# Changing a minibinder against a Ruegeria CGNR zinc finger protein

The starting design was a 78-residue minibinder modelled against a CGNR zinc finger domain-containing protein from Ruegeria.

Target: MQKLATPTELRTAPDWLTDFLDAAWQLPGSDGQRQPNTRIDPDVAQAIAQAITVAASSKDTAHHCVFTLDADGGRFGSVTLWGGSHTHIAIALTLAWSERRPLAICGTCGTLMLPGKGRVARYCSNNCRVAAHRSK

Starting binder: SAAEKLRKIIDQLKELEKKVKDGEIDPNEIVTIDIDISKDDVSVSYRLKKGKSEIPIPDAEKLISKHIKDLEEQLKYF

Computed backbone of the complex, before any changes:
Amino acid sequence: MQKLATPTELRTAPDWLTDFLDAAWQLPGSDGQRQPNTRIDPDVAQAIAQAITVAASSKDTAHHCVFTLDADGGRFGSVTLWGGSHTHIAIALTLAWSERRPLAICGTCGTLMLPGKGRVARYCSNNCRVAAHRSK
Amino acid sequence: SAAEKLRKIIDQLKELEKKVKDGEIDPNEIVTIDIDISKDDVSVSYRLKKGKSEIPIPDAEKLISKHIKDLEEQLKYF
């Protein structure tokens, strides 16, 4: 299991990053898992690219992402380093999506996680797992 | 694997960091640093400023070093 983003990092992320997350993965199911989409909707990818272009006028948050419509025939994504604090999350999400890995949301704190291949992750830490059992 | 791709990204960023520290690339001229992630490969590229209307990355050397550190921390989990 790997922690990708805390709830605070998700709340403070630029809109284009959360739009990428929501375009590349389905909403969480009852088990907290987010199954990957095989492709990003082209109209959504264009809207994300436009939002990144608008944000590029800001030195603090500008990121350039290039999304491919067909991951089997080309690039999975491109991340431009710019002064933004969320670049490492964008890279991690792009890498996870390039392998079509499911994501998971911690049942206690909401941390975004990358489970081990073929595994289901429900909690980001033993503390969160214990806290969930105490509240039952 | 994502771990192999992440290692390659880190190695290429370190190569760029070295070129900046050695004076081969002027960090005040760097406009973009792109990380391209494809099915079979990853690459790091950069583009230098061509004219006054292009805005370079503020403090690009520190940005490169910071991202190397952040990505090395993430590699522990891939």

The binder's first strand paired with the target's backbone between Phe76 and Leu81. Its two helices lay against the target helix carrying Thr87, His88, Ile91, Leu95 and Glu99, while its tail reached target Gln2 and Leu114. All structures and binding effects here were computed, not measured.

## 1. Ala2 to His

Binder Ala2, in the first helix, touched target Glu99 and hydrogen-bonded to it through the backbone. The His mutant was a poorer predicted binder, with no reliable pose. A rigid, polar ring may fit badly here.

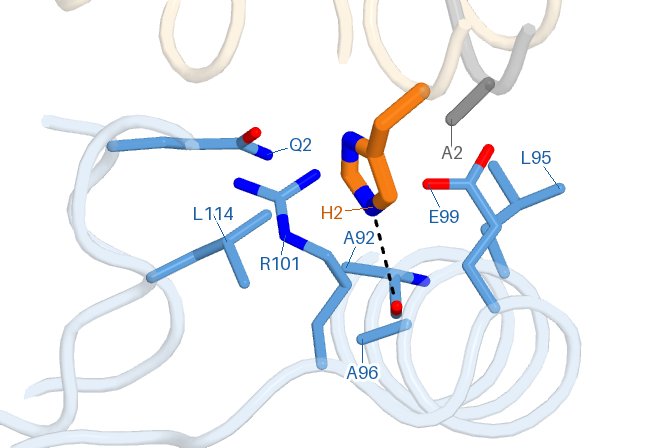
Ala2 to His near target Leu95 and Glu99, with the old side chain gray, the new one orange and target residues blue. Only one of the repeated predictions is pictured each time, with dashes for its possible hydrogen bonds; the text counts only contacts that most of the models share.

## 2. Ile55 to Leu

This binder loop residue only grazed target Lys59 and Trp82. The change was predicted to be harmless. Leu still brushed Trp82, and despite some rearranged contacts along the second helix, this peripheral swap seemed to matter little.

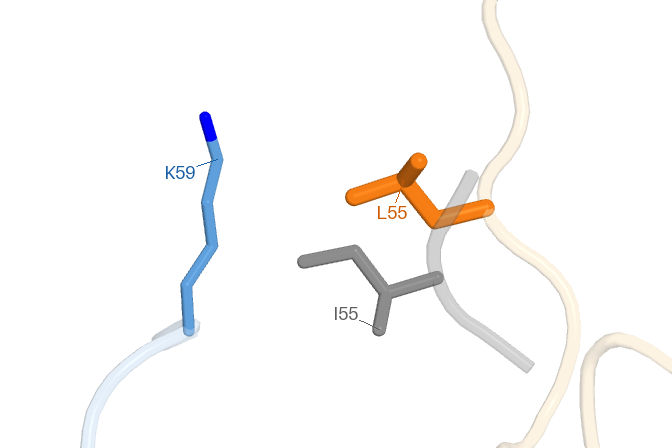
Ile55 to Leu beside target Lys59.

## 3. Leu13 to Met

In the first helix, Leu13 made only glancing contact with target Leu81. Met left the modelled interaction about as strong. It packed more fully against Leu81, but that was not enough to displace the starting design as the current lead.

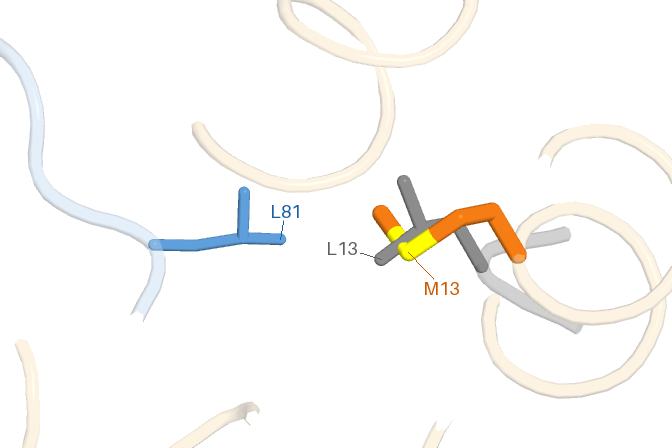
Leu13 to Met beside target Leu81.

## 4. Ile9 to Lys

Ile9, also in the first helix, lightly touched target Ile91. With Lys, the modelled interaction got much weaker and no dependable pose emerged. Burying a charge beside a hydrophobic surface was probably costly, however light the original contact.

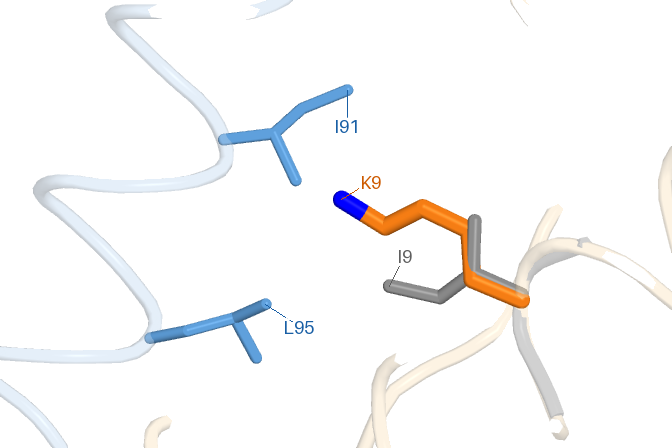
Ile9 to Lys, laid onto the earlier pose, near target Ile91 and Leu95.

## 5. Leu13 to Tyr and Tyr77 to Gln

Leu13 skimmed target Leu81, while Tyr77, ending the second helix, rested on target Gln2. Together the changes were predicted to be harmful, and the pose became uncertain. Tyr might crowd position 13, but neither change was tested alone.

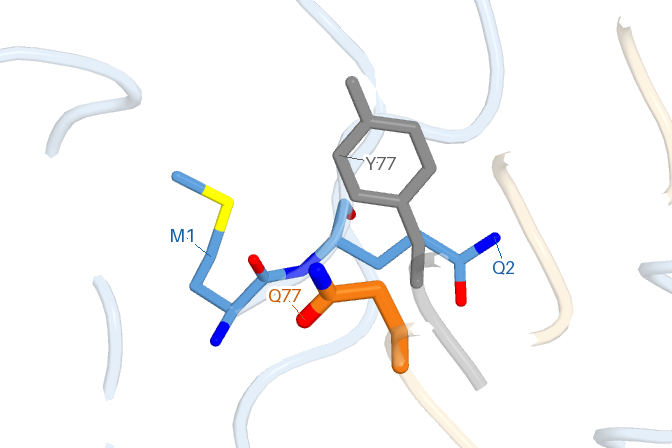
Tyr77 to Gln near target Met1 and Gln2.

## 6. Ala2 to Met

Ala2's contacts were confined to target Glu99. The Met mutant was a better predicted binder and became the current lead. It lost the backbone hydrogen bond but packed against target Leu95, Ala96, Glu99, Arg101 and Leu114, while binder Lys5 gained a salt bridge to Glu99. A flexible, nonpolar chain presumably followed this surface better than His could.

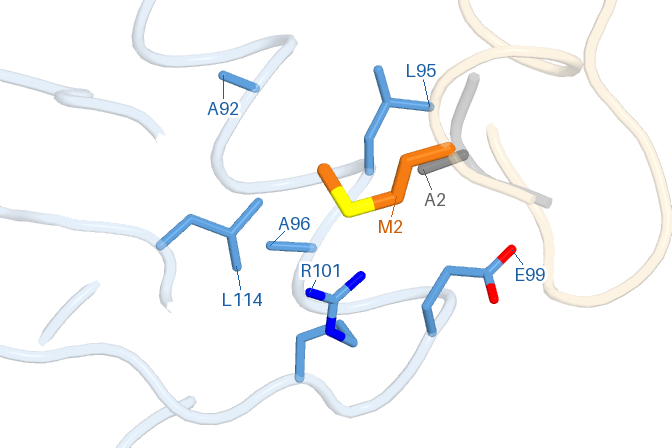
Ala2 to Met among target Leu95, Ala96, Glu99, Arg101 and Leu114.

## 7. Asp34 to Glu

On the binder's first strand, Asp34 hydrogen-bonded to target Thr80. Predicted binding hardly moved with Glu. The longer side chain bonded to target Ser78 instead, apparently an even trade of hydroxyl partners.

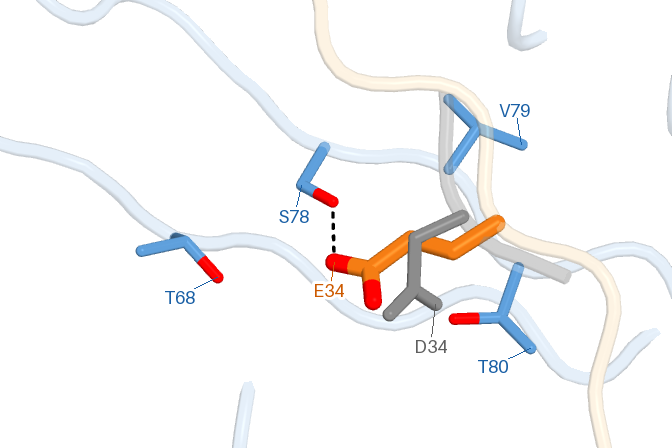
Asp34 to Glu near target Ser78 and Thr80.

## 8. Ile9 to Asp and His67 to Tyr

In the current lead, Ile9 lay against target Leu95, and His67 in the second helix met target Leu81 and Thr87. This mutant was a far poorer predicted binder and could not be placed reliably. Charge at position 9 was again a suspect, although the larger ring at 67 may have contributed.

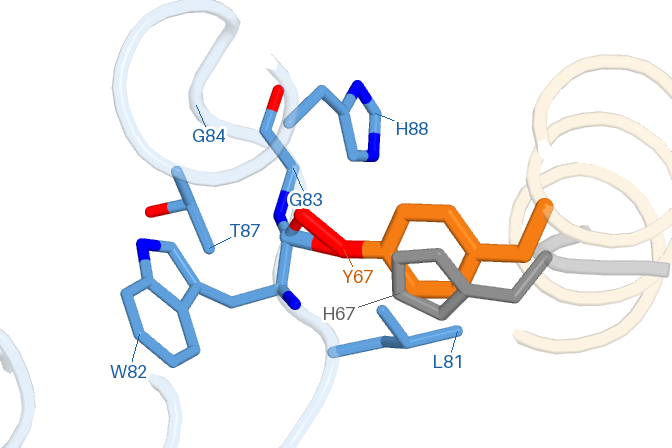
His67 to Tyr near target Leu81 and Thr87.

## 9. Ile37 to Leu

Ile37 paired its backbone with target Phe76 and Gly77 and set its side chain against target Thr94 and Leu95. Leu was predicted to be very harmful, leaving no trustworthy pose. Since both are hydrophobic, shape probably mattered: Ile branches next to the backbone, which favors strands and packs differently.

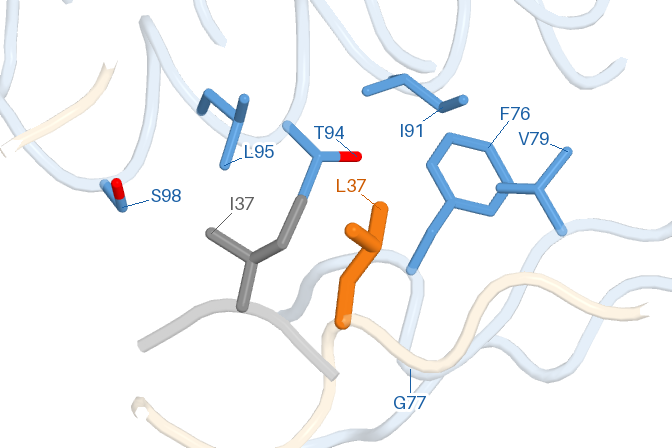
Ile37 to Leu near target Phe76, Gly77, Thr94 and Leu95.

## 10. Ile37 to Pro and Lys39 to Leu

Ile37 tied the strand to the target, and Lys39 in the following loop touched target Phe76. The modelled interaction got much weaker, with no settled pose. Pro lacks both Ile's shape and the amide hydrogen used in strand pairing, a plausible explanation, though Leu39's share remained unknown.

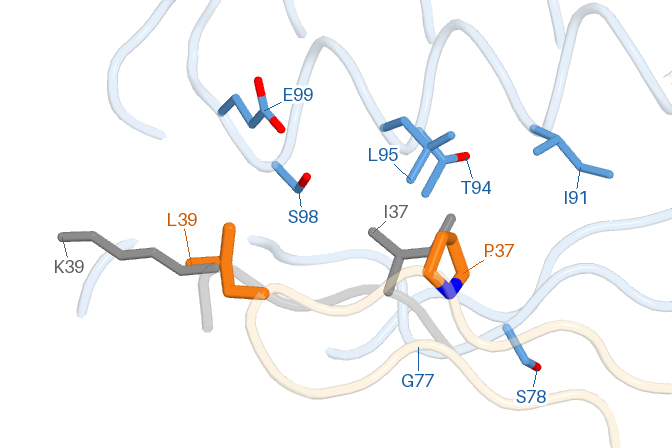
Ile37 to Pro and Lys39 to Leu, with target Gly77, Thr94, Leu95 and Glu99.

## 11. Ser38 to Leu and Lys39 to Phe

Ser38 brushed target Gly74, Arg75, Phe76 and Ser98, while Lys39 leaned on Phe76. The pair made a poorer predicted binder. Leu38 now packed against Phe76 and Phe39 against Arg75, and binder Thr32 lost contact with target Thr80. With hydrogen bonds also regained elsewhere, the contacts offered no clear explanation.

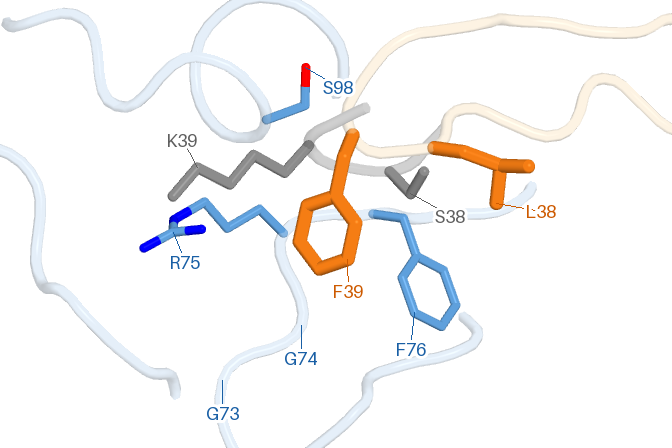
Ser38 to Leu and Lys39 to Phe near target Arg75 and Phe76.

## 12. Lys5 to Leu and Asp36 to Asn

Lys5 touched target Leu95, hydrogen-bonded to Ser98 and formed a salt bridge with Glu99. Asp36 had a salt bridge to target Arg75 and a hydrogen bond to Ser78. Changing both weakened the modelled interaction. Leu5 kept only the Leu95 contact and Asn36 only the Ser78 bond, while binder Ile37 lost its backbone bond to target Phe76. These polar losses may together account for the decline.

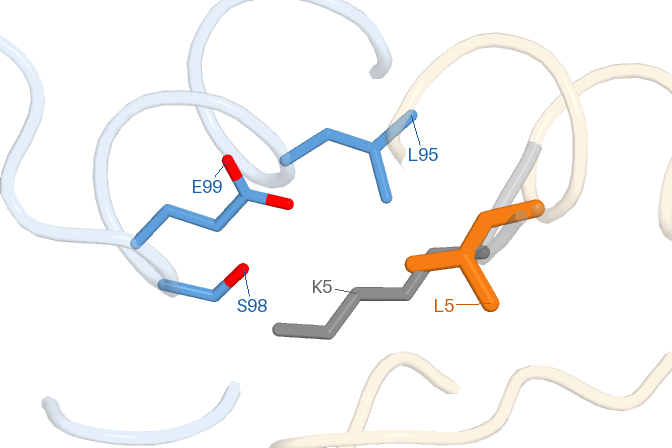
Lys5 to Leu near target Leu95, Ser98 and Glu99.

## 13. Met2 to Ala and Tyr77 to Asn

Met2 covered the target patch from Leu95 to Leu114, and Tyr77 touched target Gln2. The mutant was a far better predicted binder and became the current lead.

The pose shifted. Asn77 packed against target Gln2 and Leu114 and hydrogen-bonded to the backbone of Lys3, while Ala2 recovered its bond to Glu99. Binder Ile37 gained contact with target Ile91, and binder Asp70 and Leu71 with target His88, though Lys5 lost its polar bonds.

Because Ala2 restored the original residue, the gain over the starting design belonged to Asn77. Its short amide probably let the helix end settle against the target backbone. The longer Gln had been tried only alongside Tyr13, so the two could not be fairly compared.

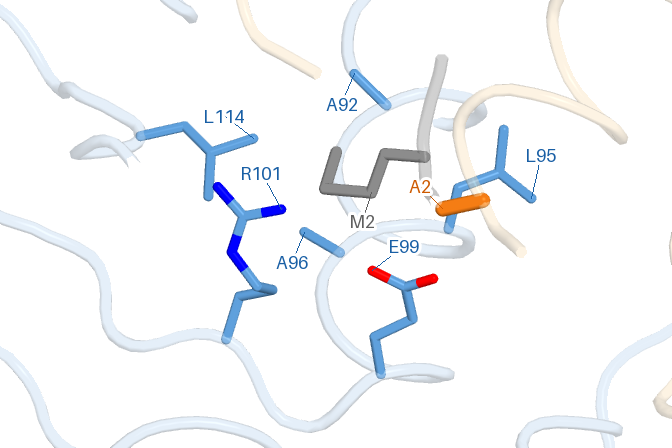
Met2 to Ala near target Leu95, Glu99 and Leu114.

## 14. Ile35 to Ser and Asp36 to Arg

In the shifted pose, strand residue Ile35 packed against target Ile91, while Asp36 had no consistent partner. These changes were predicted to be severely harmful, and no reliable pose remained. Lost hydrophobic packing was a likely cause, but the charge reversal could also have hurt.

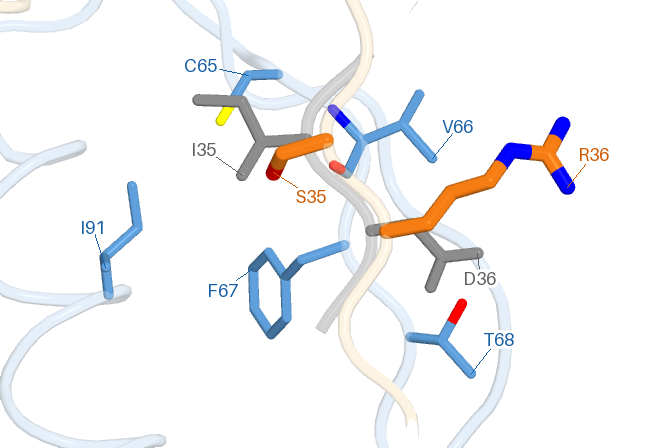
Ile35 to Ser and Asp36 to Arg, laid onto the earlier pose, near target Val66, Phe67 and Ile91.

## 15. Ile35 to Trp

This time Ile35, the neighbor of target Ile91, was changed alone. The modelled interaction got far weaker and the placement became uncertain. Trp was probably too bulky; taken with the Ser mutant, this suggested a site needing a medium-sized hydrophobic group.

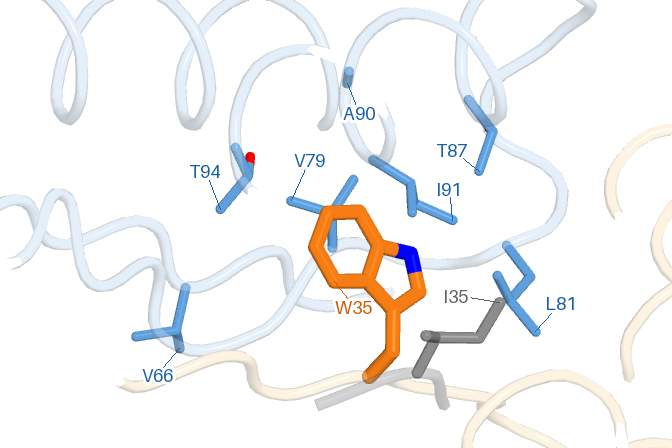
Ile35 to Trp among target Val79, Leu81, Ile91 and Thr94.

## 16. Ser38 to Gly

Loop residue Ser38 now rested against target Arg75. Removing its side chain was predicted to be harmless. Gly only grazed Arg75 and Phe76, so Ser's contact apparently contributed little.

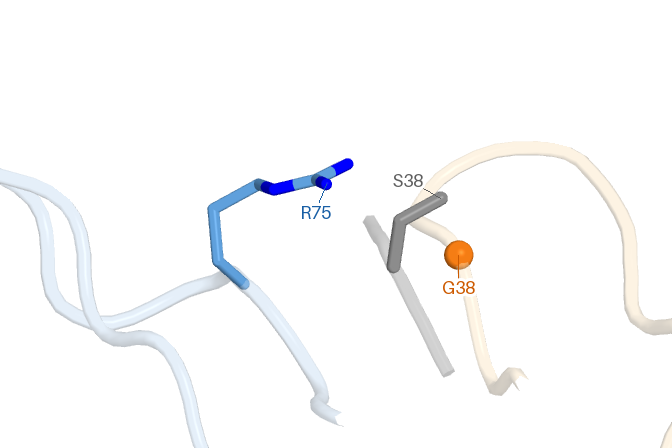
Ser38 to Gly beside target Arg75.

## 17. Lys5 to Gln and Asp36 to Glu

Lys5 touched target Leu95, and Asp36 still lacked a steady contact. The mutant was neither a better nor a poorer predicted binder. Gln5 kept the Leu95 contact, Glu36 reached target Ser78, and binder Ser38 slipped off target Arg75. With both salt bridges already absent from the current lead, there was probably little to lose.

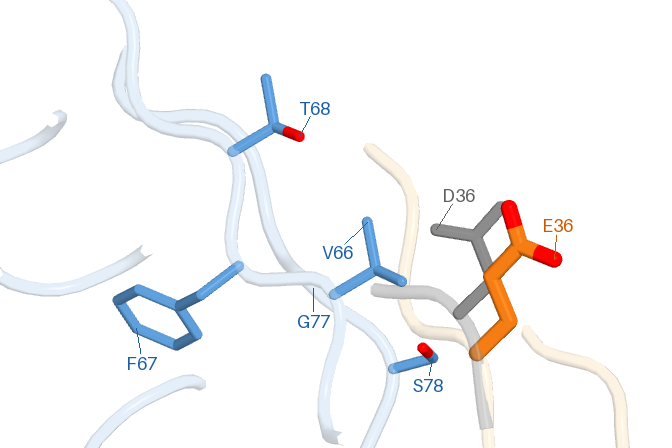
Asp36 to Glu near target Gly77 and Ser78.

## What this target wants

The best design was mutant 13, a far better predicted binder than the start, from which it differed only by Tyr77 to Asn.

Final binder: SAAEKLRKIIDQLKELEKKVKDGEIDPNEIVTIDIDISKDDVSVSYRLKKGKSEIPIPDAEKLISKHIKDLEEQLKNF

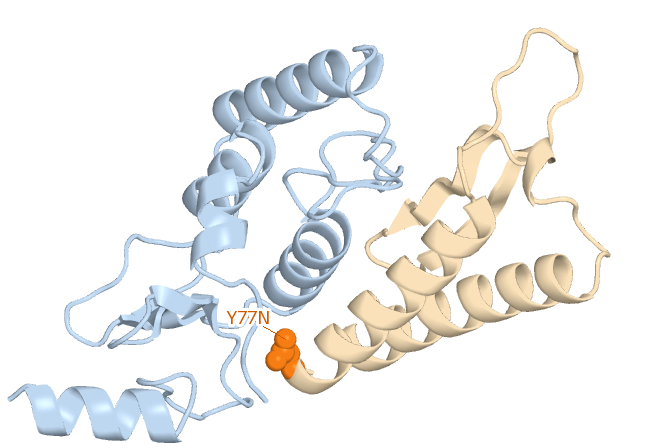
The final complex, with the target pale blue, the binder pale orange and the changed side chain as orange spheres.

The predictions favor hydrophobic coverage of target Ile91, Thr94 and Leu95. Binder Ile35 and Ile37 seemed to need a precise fit, and Ile9 an uncharged side chain. Leu6, Leu71 and Phe78 added packing along the target helix, Ile57 and Leu63 met target Trp82, and His67, Asp70 and Gln74 lined target Thr87 and His88, though none of these was tested alone.

At binder position 77, the predictions favor Asn, whose small amide could bond to the target's N-terminal backbone. Position 2 accepted Ala or Met, but Met's predicted advantage was seen only with Tyr77. Conservative changes at 13, 34 and 55, or Gly at 38, made little difference.

The predictions argue against His at 2, charge at 9, Trp at 35 and even Leu at 37. More tentatively, since they came in pairs, they also discourage Ser at 35, Pro at 37 and bulky hydrophobic residues at 38 and 39.